Designing a minibinder against cyclic pyranopterin monophosphate synthase

We start from a 71-residue minibinder that lays its second and third helices against cyclic pyranopterin monophosphate synthase from the Terrabacteria group. Nothing here is measured in a lab: the structures and the verdict on every change are computed predictions.

Target sequence: MEDRVHMVDISNKADTEREAVAKGWVRMQPSTLKLLRGGGLPKGDVLATAQVAGIMAAKKVPQLIPLCHPLLLADVKVEFALDEEGGDSVEIIARVRSLGKTGVEMEALTAVAISALTIYDMCKGVDAGMQIGGVRLVRKSGGKSGVVVLE

Starting binder: DELRKKQDKIFDKFMKAVGDSNVPDLAKEGLKRLEKQWKSSPAGSPQAETAFRVLVEFVADDPEVARKVAQ

Predicted complex (target, then binder):
Amino acid sequence: MEDRVHMVDISNKADTEREAVAKGWVRMQPSTLKLLRGGGLPKGDVLATAQVAGIMAAKKVPQLIPLCHPLLLADVKVEFALDEEGGDSVEIIARVRSLGKTGVEMEALTAVAISALTIYDMCKGVDAGMQIGGVRLVRKSGGKSGVVVLE
Amino acid sequence: DELRKKQDKIFDKFMKAVGDSNVPDLAKEGLKRLEKQWKSSPAGSPQAETAFRVLVEFVADDPEVARKVAQ
Repeated sequence: MEDRVHMVDISNKADTEREAVAKGWVRMQPSTLKLLRGGGLPKGDVLATAQVAGIMAAKKVPQLIPLCHPLLLADVKVEFALDEEGGDSVEIIARVRSLGKTGVEMEALTAVAISALTIYDMCKGVDAGMQIGGVRLVRKSGGKSGVVVLE
Repeated sequence: DELRKKQDKIFDKFMKAVGDSNVPDLAKEGLKRLEKQWKSSPAGSPQAETAFRVLVEFVADDPEVARKVAQ
């Protein structure tokens, strides 16, 4: 066994399938949620726009978070769960997968955050008091710890 | 008339390139909803501008799709 101080630092991390799931929410007036569900916002389809923005943002993480290395992402999914009629919340769920040497937690978290900001931006003309919260990692897999479930 | 017709051609070309690419299925689905918005919205409307701008930015940011558009 070679001492770590002696050996040339060749990366000994194998490529593995990495996955991360993050969540967050946007809280709004029930009337705003009704418009969002029905597509009645002035700038158009808020959820489609936020979905695309979140996916694009996941691919831009090294440009946004300087210590994150570029990754080739195998899949990025952003989905929304809207409260039932009369409710006040949109839940954002981002799932990111890659084949690589590092996890994709920041990509998933960033997708949620930018999707939330996009919802905020497109709805702010009708609801100035929206809140974004709960941006958190809920699951990851493929690292040394195997599957980690955080909620 | 002429500007919207040019934009229609660009939009269709970009959507074809997206469809022929390996981008995530949910991105394709989101862009298809924006395509519907584009087609149903008056020229110059905020809805049309939003749909067009998002598609253009998506294509510019994805090297595979950008190459397909250039072909």

In the middle of the interface, binder Ala27, Leu31, Leu34, Val54 and Phe58 cover a nonpolar helical patch formed by target Ala48, Val52, Ile55 and Met56. Binder Arg33, Asp61 and Asp62 form salt bridges with target Asp45, Lys60 and Lys59, respectively. Binder Gln37, Gln47 and Thr50 hydrogen-bond to the backbone of the target loop spanning Pro42 through Asp45, while binder Leu26 rests on a strand. Each candidate is made from the best design so far, the template, and compared with it.

1. Binder Glu57, in the third helix, only grazes target Met56. What happens if we change Glu57 to Val? Result: The candidate scores below the template and cannot be placed reliably on the target. Valine branches close to the backbone, which may unsettle the helix.

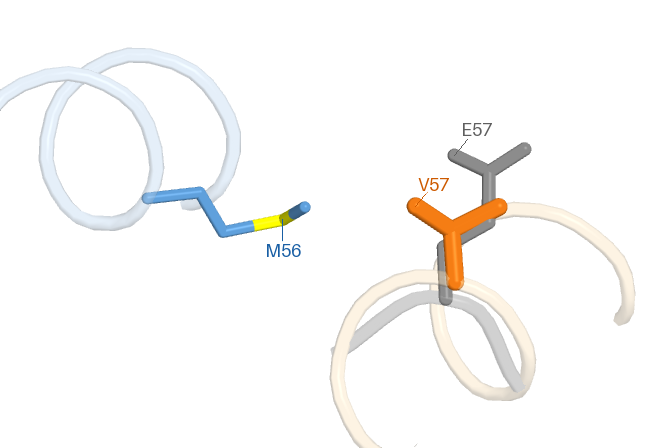
Binder Glu57 to Val beside target Met56, with the old side chain gray, the new one orange and the target residue blue. Dashes in these pictures mark polar contacts in a single prediction; the discussion ignores those that don't recur across predictions.

2. Binder Leu34, in the second helix, rests against target Ala48. How does Leu34 to Pro fare? Result: The change is predicted to diminish binding, and no dependable complex emerges. Proline lacks the backbone hydrogen that a helix uses for bonding, so it probably distorts this segment as well as removing leucine's packing.

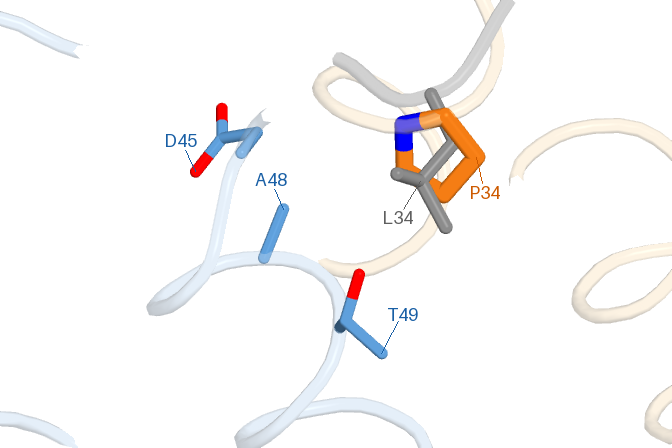
Binder Leu34 to Pro, overlaid on the template's pose, with target Asp45, Ala48 and Thr49.

3. Return to the binder glutamate that brushes target Met56. What do you expect from Glu57 to Ala? Result: This candidate scores above the template and takes its place. Ala57 also hardly reaches Met56, so the contacts do not explain the gain. Alanine favors a helix more than either glutamate or valine, which could account for both outcomes here.

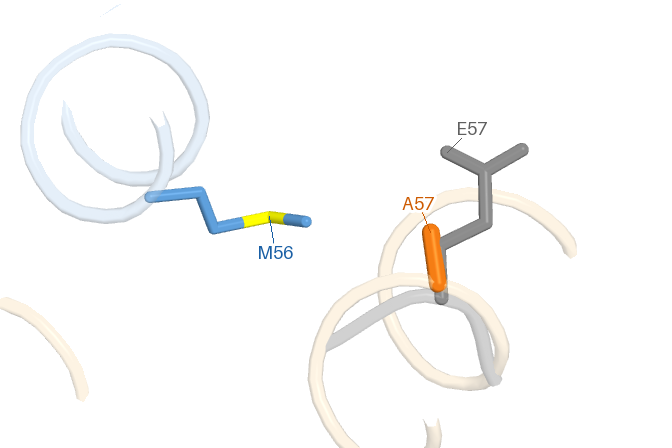
Binder Glu57 to Ala, next to target Met56.

4. Binder Ala27 touches target Ile55, Leu31 touches target Val52, and Asp61 lies against target Met56 while pairing with Lys60. What if we combine Ala27 to Leu, Leu31 to Ala and Asp61 to Asn? Result: The trio scores far below the template, with no trustworthy placement. Crowding at 27, a cavity at 31 and the lost charge at 61 are all plausible causes that we cannot separate.

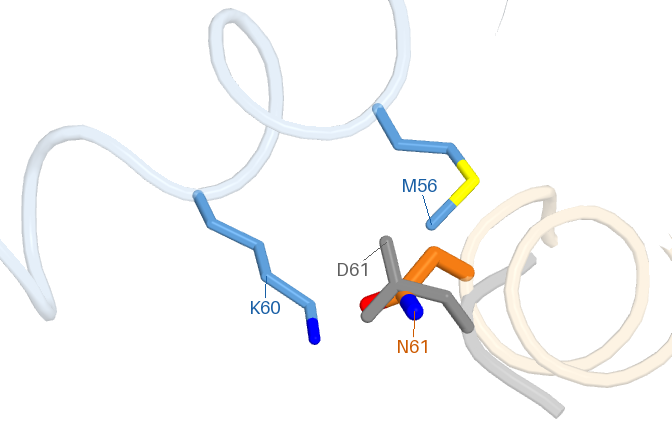
Binder Asp61 to Asn, with target Met56 and Lys60.

5. Binder Leu31 meets target Val52 in the nonpolar patch. What does Leu31 to Val do on its own? Result: It is predicted to diminish binding. Val31 only skims Val52, suggesting that leucine's extra reach matters. Binder Leu26 gains a contact with target Gln51, and binder Gln37 a hydrogen bond to the backbone of target Lys43, but these do not make up the difference.

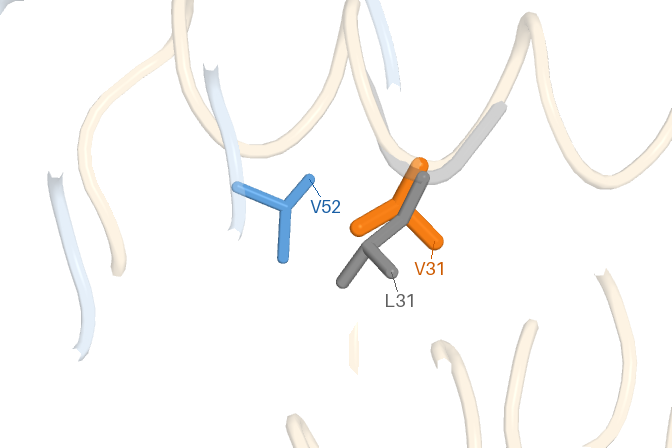
Binder Leu31 to Val, beside target Val52.

6. In the template, binder Phe58 leans on target Met56. How does Phe58 to Ile compare? Result: Isoleucine scores below phenylalanine, and the binder's position becomes uncertain. Both are hydrophobic, but a broad aromatic ring probably offers methionine a better surface than a shorter, branched chain does.

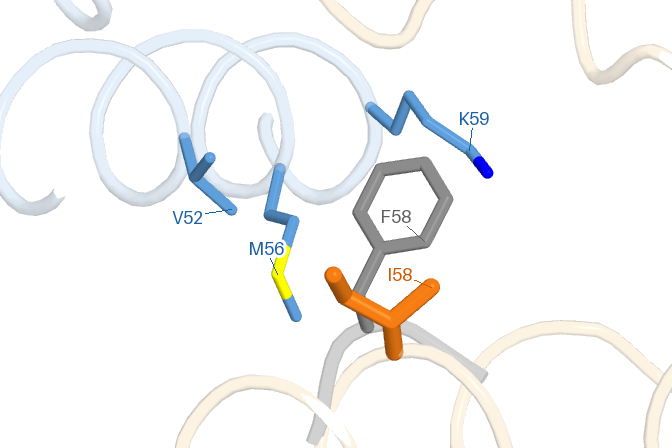
Binder Phe58 to Ile, with target Val52, Met56 and Lys59.

7. Binder Arg33 forms a salt bridge with target Asp45 and lies across Ala48. What follows from Arg33 to Tyr? Result: The change is predicted to diminish binding sharply, leaving no convincing bound arrangement. Tyrosine can pack, but it has no positive charge to offer Asp45, which is a likely reason.

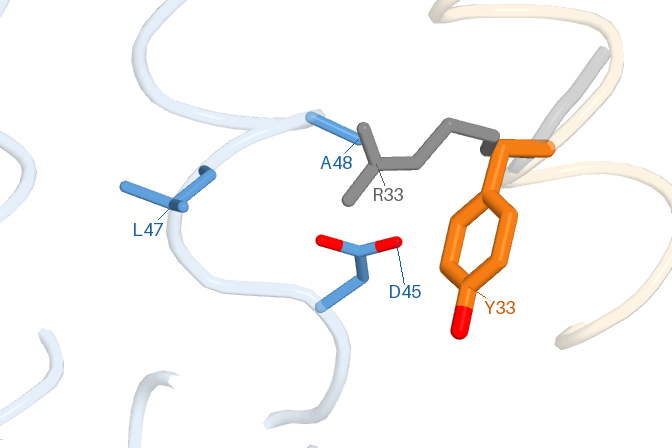
Binder Arg33 to Tyr, overlaid on the template's pose, with target Asp45, Leu47 and Ala48.

8. While binder Arg33 pairs with target Asp45, binder Gln47 and Thr50 hydrogen-bond to the backbone of target Pro42 and Lys43, respectively. What about Arg33 to Glu, Gln47 to Met and Thr50 to Lys together? Result: The candidate lands far below the template and has no settled position. Glu33 may repel Asp45, and the other changes may loosen the hold on the loop, though none can be blamed individually.

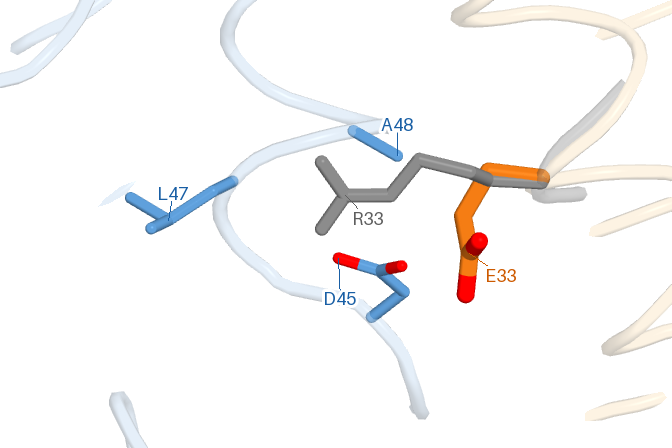
Binder Arg33 to Glu, superimposed on the template's pose, near target Asp45, Leu47 and Ala48.

9. Binder Leu26 lies on target Lys77 and Glu79, Leu34 on target Ala48, and Asp61 on target Met56 and Lys60. Where do Leu26 to Lys, Leu34 to Lys and Asp61 to Gly take us? Result: Together they are predicted to diminish binding greatly, and the modelled complex is unreliable. Putting a charge on the nonpolar patch and trading a salt bridge for flexible glycine could both contribute.

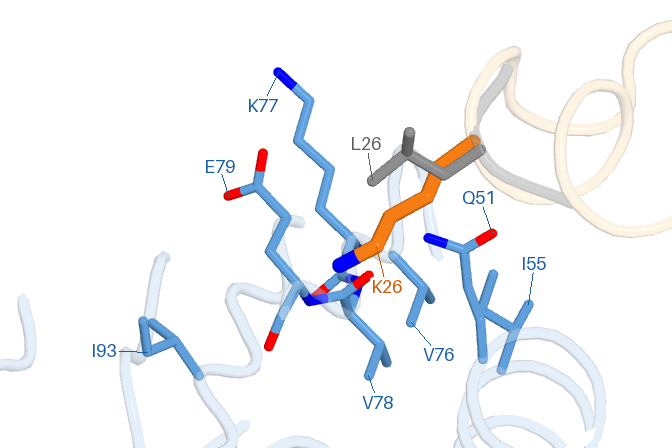
Binder Leu26 to Lys, overlaid on the template's pose, with target Gln51, Ile55, Lys77 and Glu79.

10. Consider binder Arg33 again, with its target partners Asp45 and Ala48. What does Arg33 to Lys, which keeps the charge, do? Result: Lysine scores below the template, without a dependable placement. Charge alone is apparently not enough. Arginine's greater length and flat, hydrogen-bonding tip may let it reach Asp45 while covering Ala48, in a way that neither lysine nor tyrosine can.

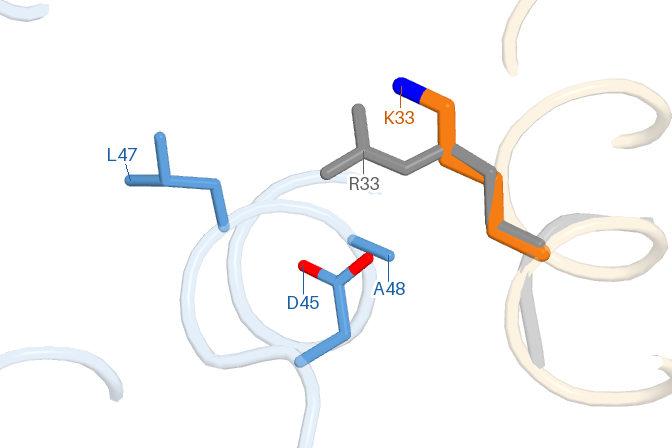
Binder Arg33 to Lys, with target Asp45, Leu47 and Ala48.

11. Binder Leu26 contacts target Lys77 and Glu79, while binder Leu34 and Phe58 cover target Ala48 and Met56. What comes of Leu26 to Val, Leu34 to Pro and Phe58 to Asn? Result: This set scores far below the template and yields no credible complex. Pro34 was already unfavorable alone, and a small polar residue at 58 probably strips away more packing. The effect of Val26 is unknown.

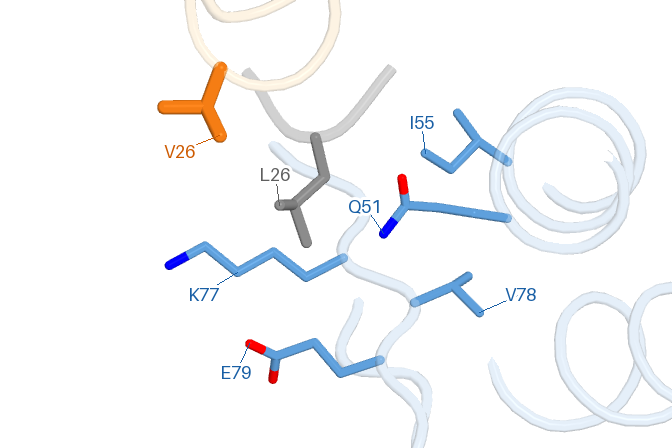
Binder Leu26 to Val, superimposed on the template's pose, with target Gln51, Ile55, Lys77 and Glu79.

12. Binder Leu26 sits against the target strand at Lys77 and Glu79. How does Leu26 to Gln fare? Result: It is predicted to boost binding greatly, and the candidate becomes the template, retaining Ala57. Gln26 packs against target Gln51 and Lys77 and hydrogen-bonds to both Gln51 and the backbone of Val78. Binder Gln37 also gains a hydrogen bond to the backbone of target Lys43. The amide of Gln26 seems to bridge the target's helix and strand, satisfying polar groups that leucine cannot.

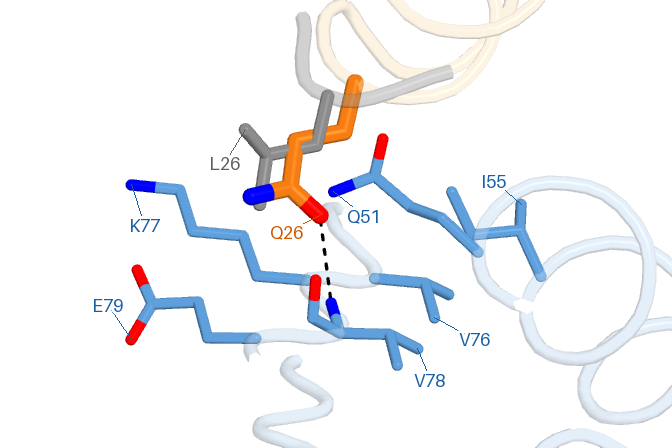
Binder Leu26 to Gln, with target Gln51, Lys77, Val78 and Glu79.

13. Binder Arg33 pairs with target Asp45, Thr50 bonds to the backbone of target Lys43, and Phe58 touches target Met56. What would you predict for Arg33 to Glu, Thr50 to Ile and Phe58 to Trp? Result: The combination falls far below the template, with its placement in doubt. Charge reversal at 33 is again a suspect, but the missing hydroxyl at 50 or the larger ring at 58 may also matter.

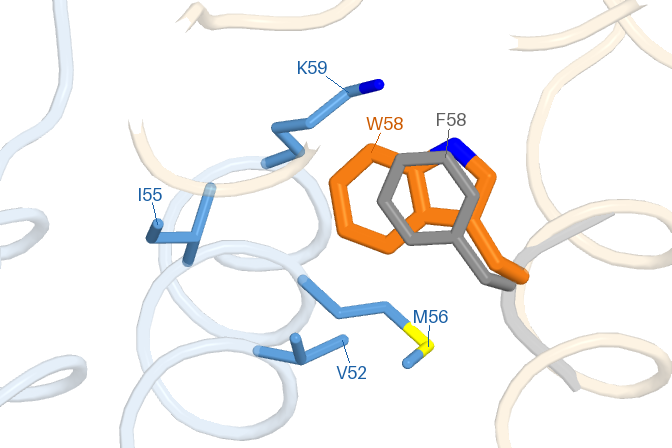
Binder Phe58 to Trp, with target Val52, Ile55, Met56 and Lys59.

14. Binder Asp25 has no consistent target contact, Gly30 now just brushes target Ala48, Gln51 and Val52, and Gln47 touches target Pro42 and bonds to its backbone. What happens with Asp25 to Pro, Gly30 to Ala and Gln47 to Lys? Result: The candidate scores above the template, and all three changes are carried forward. Pro25 grazes target Asp75, Ala30 settles on target Ala48, and Lys47 trades the Pro42 bond for packing along target Lys43 and Gly44. Binder Gln26 adds a contact with target Ile55, and binder Pro46 and Thr50 pack against target Lys43. Alanine may fill a small gap, and proline often suits the start of a helix, where residue 25 lies, but no single change can take the credit.

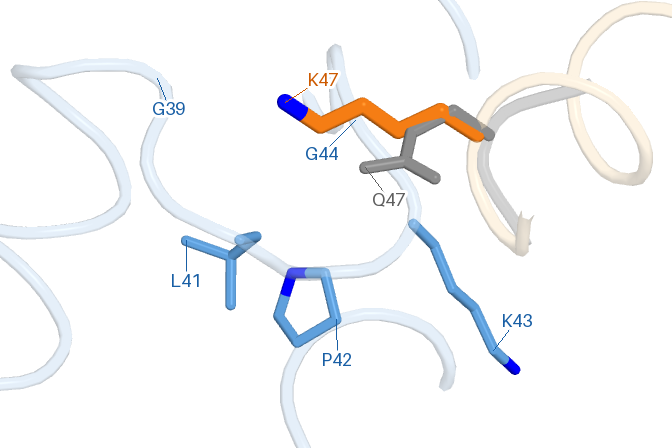
Binder Gln47 to Lys, with target Pro42, Lys43 and Gly44.

15. Binder Leu34 covers target Ala48, Lys47 lines target Lys43 and Gly44, and Asp61 meets target Met56 and Lys60. How do Leu34 to Ala, Lys47 to Arg and Asp61 to Arg play out? Result: They are predicted to diminish binding steeply, and no reliable arrangement is found. Arg61 would face a like charge in Lys60, and Ala34 would offer less packing, so either could be involved.

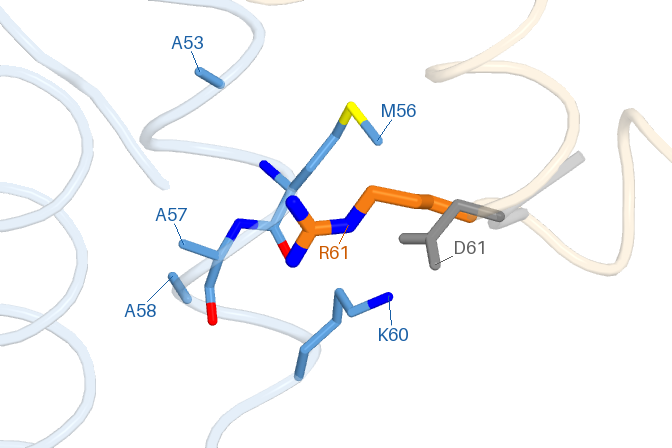
Binder Asp61 to Arg, overlaid on the template's pose, with target Met56 and Lys60.

16. Binder Ala30 nestles against target Ala48. What does Ala30 to Phe bring? Result: It scores far below the template. The ring packs against target Gln51 and Ile55, and binder Arg33 gains a hydrogen bond to Gln51, but binder Gln26 loses its packing with target Gln51, Ile55 and Val78. The large side chain appears to win its contacts by displacing a more valuable neighbor.

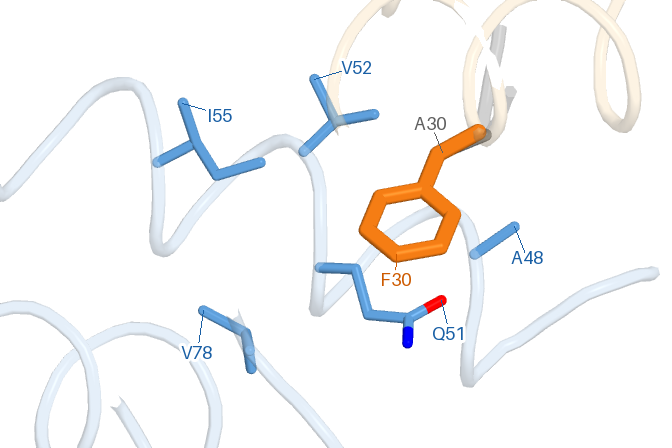
Binder Ala30 to Phe, with target Ala48, Gln51, Ile55 and Val78.

The best design overall is candidate 14, which carries Asp25 to Pro, Leu26 to Gln, Gly30 to Ala, Gln47 to Lys and Glu57 to Ala. It scores far above the start, and its interface is predicted with confidence.

Final binder: DELRKKQDKIFDKFMKAVGDSNVPPQAKEALKRLEKQWKSSPAGSPKAETAFRVLVAFVADDPEVARKVAQ

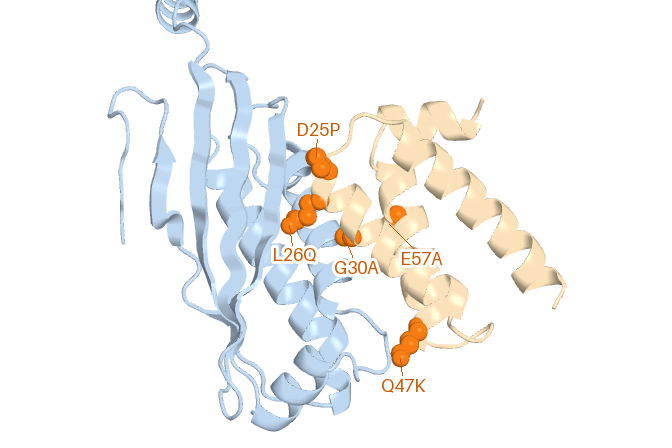
The whole final complex, with the target pale blue, the binder pale orange and side chains that differ from the start as orange spheres.

So what does this target want from a binder? The predictions favor a fitted nonpolar center, with binder Ala27, Leu31, Leu34, Val54 and an aromatic Phe58 over target Ala48, Val52, Ile55 and Met56. They favor small alanines at binder positions 30 and 57, and especially glutamine at 26, linking target Gln51 to the backbone of Val78.

Around that center, the favored design keeps binder Arg33 opposite target Asp45, and acidic binder residues at 61 and 62 opposite target Lys60 and Lys59. Binder Gln37 and Thr50 hydrogen-bond to the target loop's backbone, with binder Lys47 alongside. Of these outer positions, only 33 is tested alone. In the binder, the predictions argue against replacing Arg33, even with lysine, shortening Leu31, placing proline at 34, putting valine at 57 or isoleucine at 58, and crowding Gln26 with a bulky residue at 30.